The surface this binder covers on the DUF6194 domain-containing protein from Actinomycetota is made largely of loops, with exposed aromatic and aliphatic side chains, accessible backbone groups and several arginines on neighboring helices. The binder is a 93-residue minibinder. All structures and binding effects here come from a prediction model, and none was measured at the bench.

Target (possibly one domain of the protein): MTETEILDHLRDLDDVVVQTAGPGDGSPEAAWGDSFATVGAGRSLAERGQPFTTVVTKDYPGFDAVSALSAPGRFRVNVQLDRATFRSSFGFAPREAGSHLDGIDFAESDVLLPHPTYAGQSWACVVLPGERTSDLLRDLVDRAHAAALARLARRAE

Starting binder: GRRRRYRVVVRLNKQEDGTLQVIAQILYDNDDDDDEDVDEEEVMKEIREALEEEIKKLGLEEVTKEILEEILKRLRKYFPWIKRMAVVIYVPL

The first step, L27Y, is predicted to weaken binding greatly. Binder L27, on strand 2, rests against target Q121, and with tyrosine there the model cannot place the binder reliably. The larger ring may not fit. The starting sequence remains the working design.

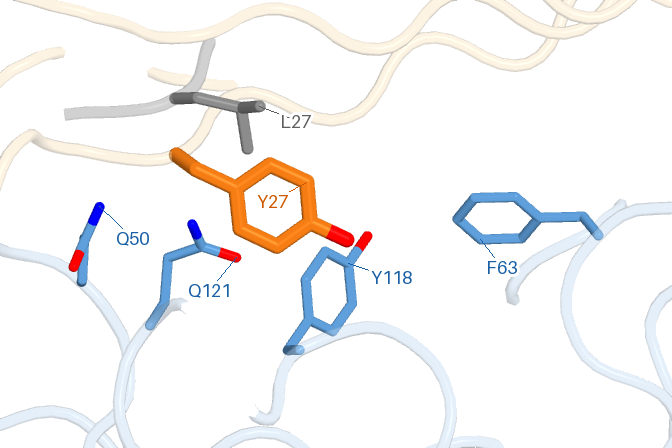
L27Y overlaid on the earlier pose near target Y118 and Q121, with the old side chain gray, the new one orange and target residues blue. Each close-up shows one of several predicted models, with close polar atoms joined by dashes; the discussion ignores those that don't recur across predictions.

Q21D with Q25F leaves predicted binding about the same, so neither is kept. On binder strand 2, position 21 loses its hydrogen bond to the backbone of target P61, while position 25 trades a hydrogen bond to target Y118 for packing against Y118 and F63. Binder D32 also loses its salt bridge to target R154. The aromatic packing may offset these polar losses.

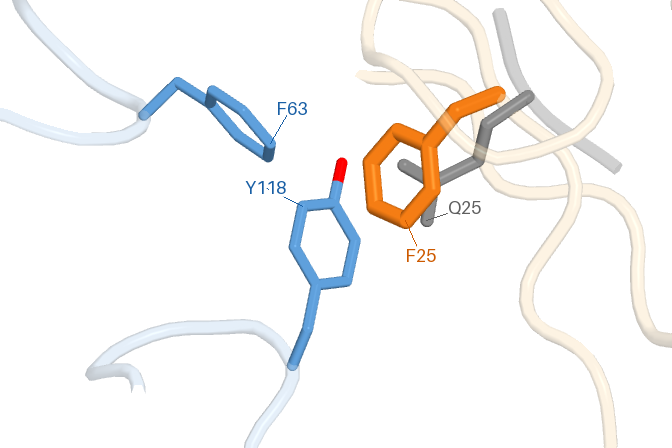
Q25F beside target F63 and Y118.

R11S, R84E, M85V and V88M together underperform badly in silico. Binder R11 and R84 originally hydrogen-bond to the backbone of target G62 and L45, respectively, while M85 touches target F36 and V88 meets target A30 and Y60. The variant has no dependable pose, and the blame cannot be assigned to one mutation.

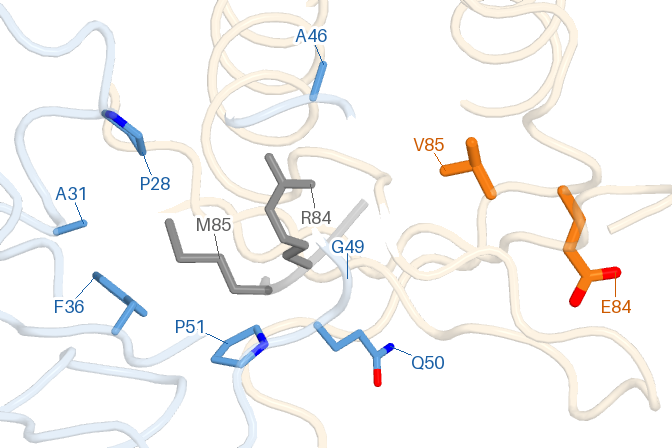
R84E and M85V overlaid on the earlier pose, near target P28, F36 and P51.

W81F is predicted to bind worse. The tryptophan, on binder helix 2, spreads across target Q19, G26, S27, P28, F36 and L45. Phenylalanine keeps much of that but no longer reaches Q19 or F36, suggesting that this patch suits the broader indole ring.

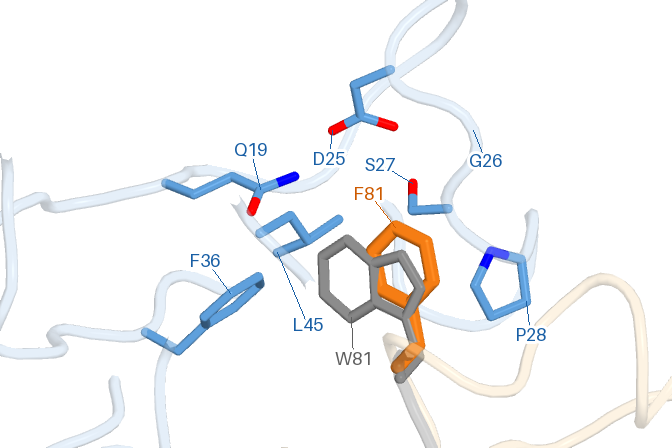
W81F among target Q19, P28, F36 and L45.

Combining R11K, I23R, L27V and D32E makes the design less likely to bind, by the model. Binder K11 lacks arginine's hydrogen bond to target G62, and E32 only grazes target R154, the aspartate's salt-bridge partner. Binder R23 and V27 still meet target F63 and Q121, respectively. The lost polar links could matter, as could placing a charge against a phenyl ring.

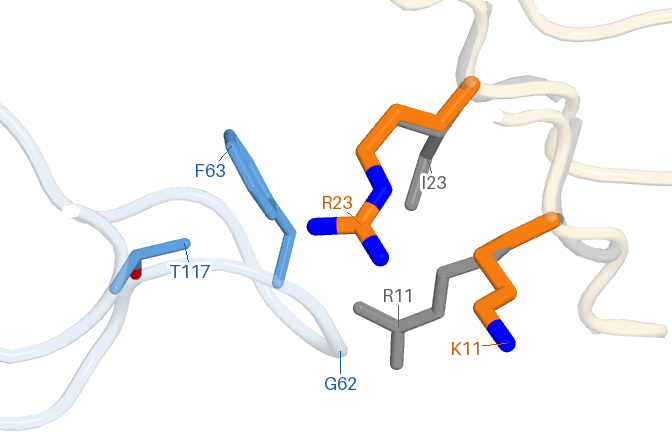
I23R and R11K near target G62, F63 and T117.

R84V is predicted to strengthen binding. The arginine on binder helix 2 touches target L45 and hydrogen-bonds to its backbone, whereas valine nestles among target F36, L45 and P51. A compact hydrophobic group probably suits that nonpolar cluster better. Nearby, binder W81 gains target D25 and M85 gains target A31, although binder D32 loses its salt bridge. This becomes the working design.

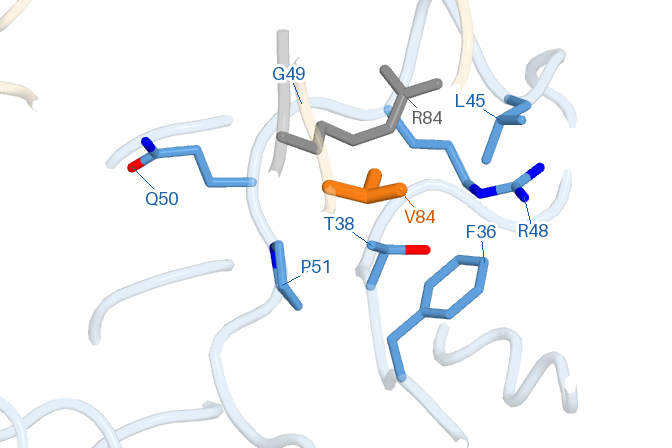
R84V with target F36, L45 and P51.

Y28F plus V88I outperforms it in silico, and both mutations carry forward. Binder position 28 still lies against target Q50 without its hydroxyl. On strand 3, isoleucine keeps target A30 and Y60 and extends to F63, while binder D35 picks up target G49 and Q50. Better filling by the extra carbon is plausible, but this step does not separate the two mutations.

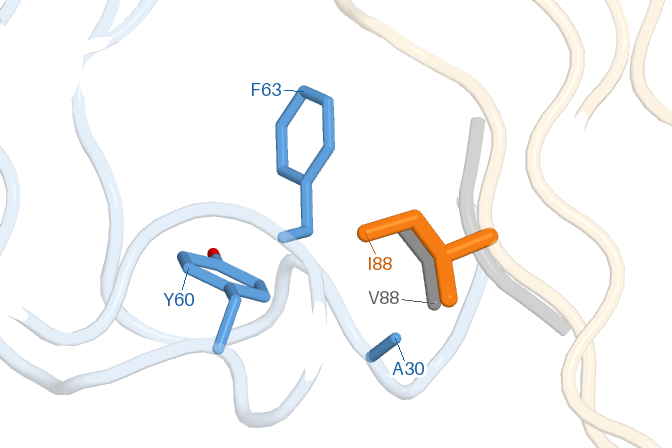
V88I against target A30, Y60 and F63.

With L27A, N30M, Y78D and K83N, the design is predicted to bind far worse. Beforehand, binder L27 touches target Y118 and Q121, Y78 covers target G26 through P28, and N30 and K83 hydrogen-bond to the backbone of target L81 and A46, respectively. Afterward the model finds no convincing arrangement, perhaps because several attachment points are disturbed at once.

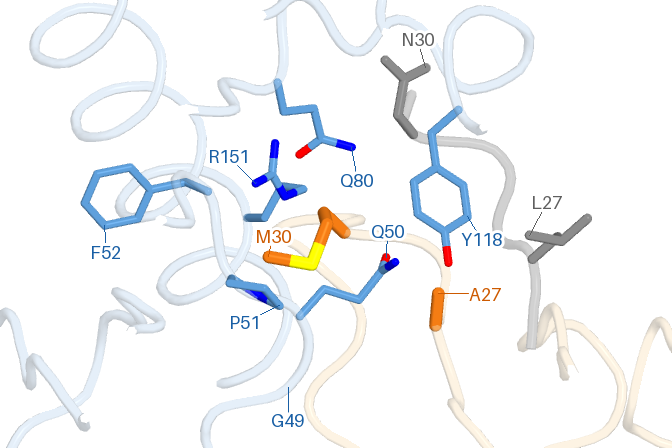
N30M and L27A overlaid on the earlier pose, near target Q50, Q80 and Y118.

N30P, E36D, L58Q and M85F are together predicted to bind better, and all join the working design. Binder P30 gives up the asparagine's bond to target L81, but touches target Q121 and hydrogen-bonds through its own backbone to target R83. Proline may also stiffen this loop. Binder position 36 leaves its salt bridge with target R155 and takes over from D35 at target G49 and Q50.

Binder F85 retains target P28 and A31 but loses F36, and position 58, on helix 1, has no lasting target contact before or after. No single mutation can take the credit.

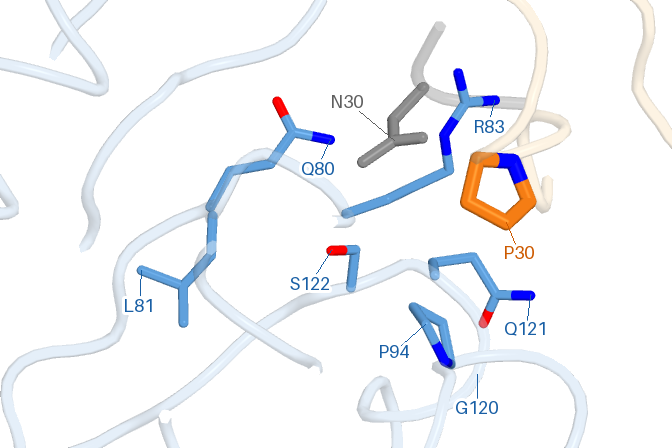
N30P near target L81, R83 and Q121.

D37E makes essentially no difference in silico and is not adopted. Either acid in this binder loop only brushes target R155, so the extra methylene appears to offer little.

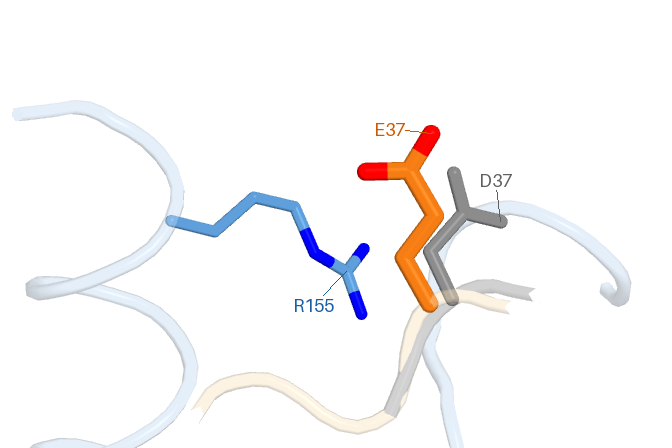
D37E beside target R155.

I88R is predicted to weaken binding sharply. The binder's isoleucine fits against target A30, Y60 and F63, while arginine merely skims A30, Y60 and P61. Binder V84 also slips from target L45 toward P51. A long, charged side chain seems poorly matched to this aromatic patch.

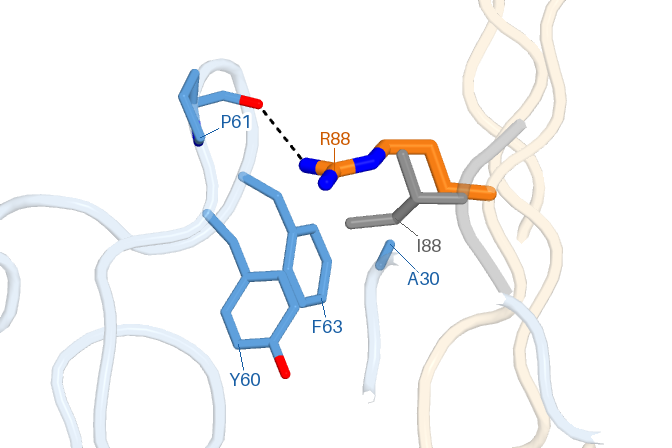
I88R near target A30, Y60, P61 and F63.

K83L underperforms the working design in silico. The lysine on binder helix 2 hydrogen-bonds to the backbone of target A46 and touches G49. Leucine still contacts A46, but its side chain cannot donate that bond. Binder W81 also rearranges, gaining target Q19 and A21 while losing D25 and a hydrogen bond to G26. The added packing apparently does not repay the polar losses.

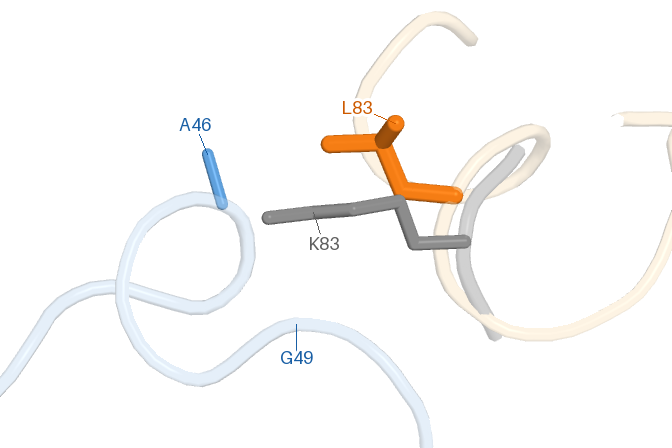
K83L beside target A46 and G49.

By the model, F28L with D35K is less likely to bind. Binder L28 stays on target Q50 and even adds a backbone hydrogen bond, but K35 loses the aspartate's salt bridge to target R155, and binder P30 loses its bond to target R83. Reversing a charge beside an arginine is the likelier cause, though it is not tested alone.

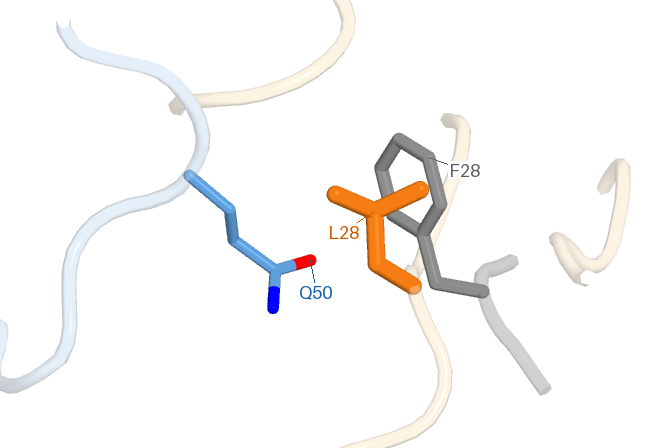
F28L beside target Q50.

I23P, D35H, Y78F and P80A are predicted to bind much worse, and the binder shifts on the target. Binder position 23 loses target F63, 35 loses its salt bridge, 78 loses target S27, and 80 gives up a faint touch on target L45. The hydrogen bonds from binder Q21 and Q25 vanish too. Proline lacks a backbone NH and may distort strand 2, though the other mutations could contribute.

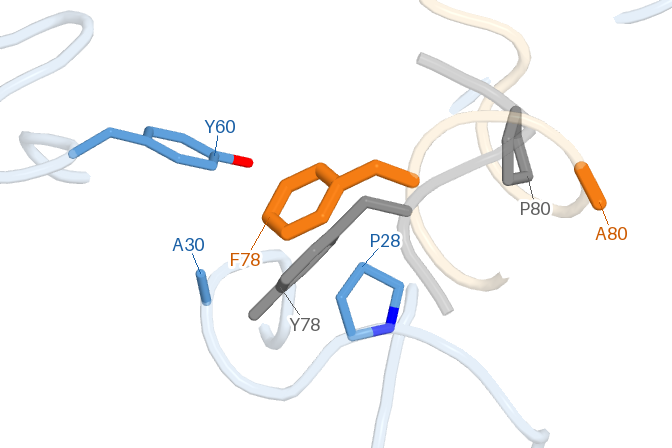
Y78F and P80A near target P28, A30 and Y60, with the old binder overlaid on the new pose.

Pairing L27T with F85Q underperforms by a wide margin in silico. The pose moves, with binder T27 keeping target Y118 but losing Q121. Binder Q85 makes only glancing contacts, where phenylalanine sits against target P28 and A31. Both mutations replace nonpolar packing groups with polar ones, which probably cost more to bury.

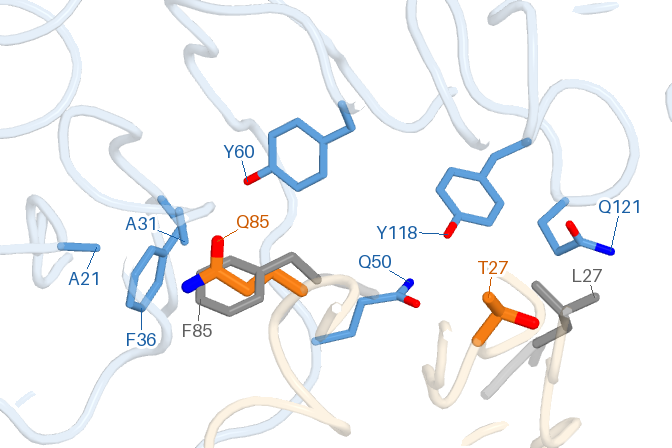
F85Q and L27T with target A31, Y60, Y118 and Q121.

V84E makes binding far less likely, by the model. The binder's valine lies against target F36 and L45, and glutamate yields no trustworthy pose. Since valine also beats arginine here, the simplest reading is that this patch disfavors charge of either sign.

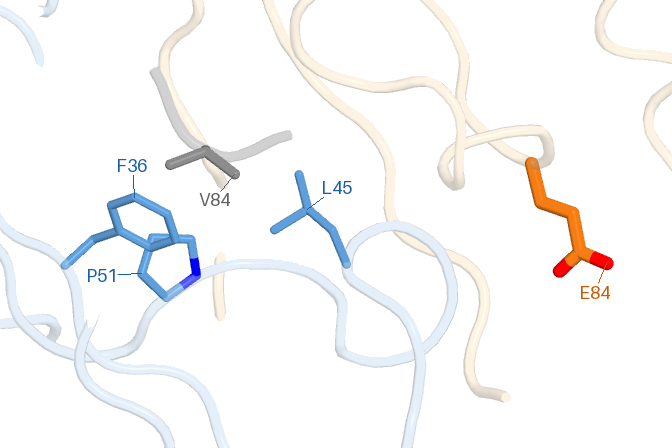
V84E overlaid on the earlier pose, near target F36, L45 and P51.

I23K with D33E is predicted to weaken binding severely. Binder K23 still reaches target F63, but its strand neighbors Q21 and Q25 lose their contacts with target P61 and F63, respectively. In the binder loop, positions 33 and 30 lose their backbone hydrogen bonds to target R154 and R83. Both regions appear to loosen, and either mutation could be responsible.

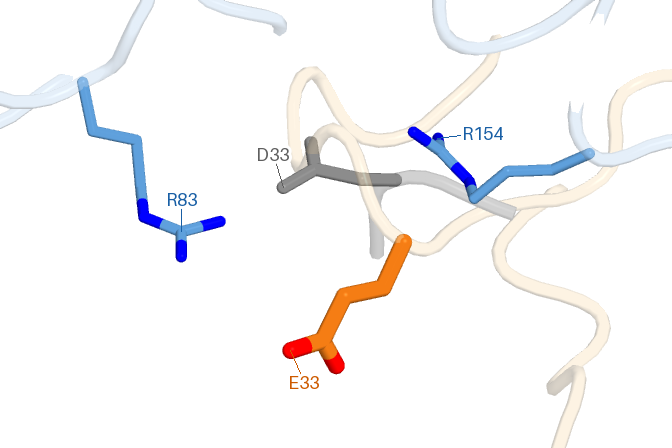
D33E near target R83 and R154.

The best design overall carries Y28F, N30P, E36D, L58Q, R84V, M85F and V88I. It is predicted to bind far better than the start, with a confidently modelled interface.

Final binder: GRRRRYRVVVRLNKQEDGTLQVIAQILFDPDDDDDDDVDEEEVMKEIREALEEEIKKQGLEEVTKEILEEILKRLRKYFPWIKVFAVIIYVPL

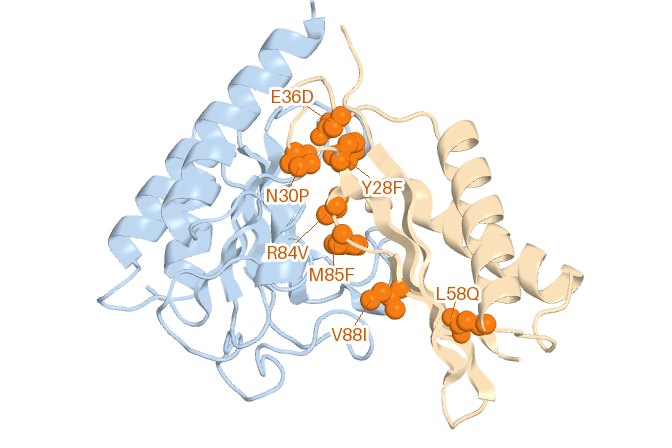
The final complex, with the target pale blue, the binder pale orange and side chains that differ from the start as orange spheres.

For this target, the predictions favor well-fitted hydrophobic contacts supported by polar ones. Single mutations give the clearest guidance: the binder does best with a broad tryptophan at 81 over target P28, F36 and L45, a compact nonpolar residue at 84, an aliphatic one such as isoleucine at 88 against target Y60 and F63, and a hydrogen-bonding lysine at 83. Leucine is preferred to tyrosine at 27.

Evidence from combined mutations is softer. It favors nonpolar packing from binder I23 and F85, an aromatic residue at 78, and a loop in which P30 and the aspartates at 31, 33 and 35 face target R83, R154 and R155. The models argue against charge at binder 84 or 88 and a smaller ring at 81, and more tentatively against proline or basic residues at 23, polar replacements at 27 and 85, and a positive charge at 35.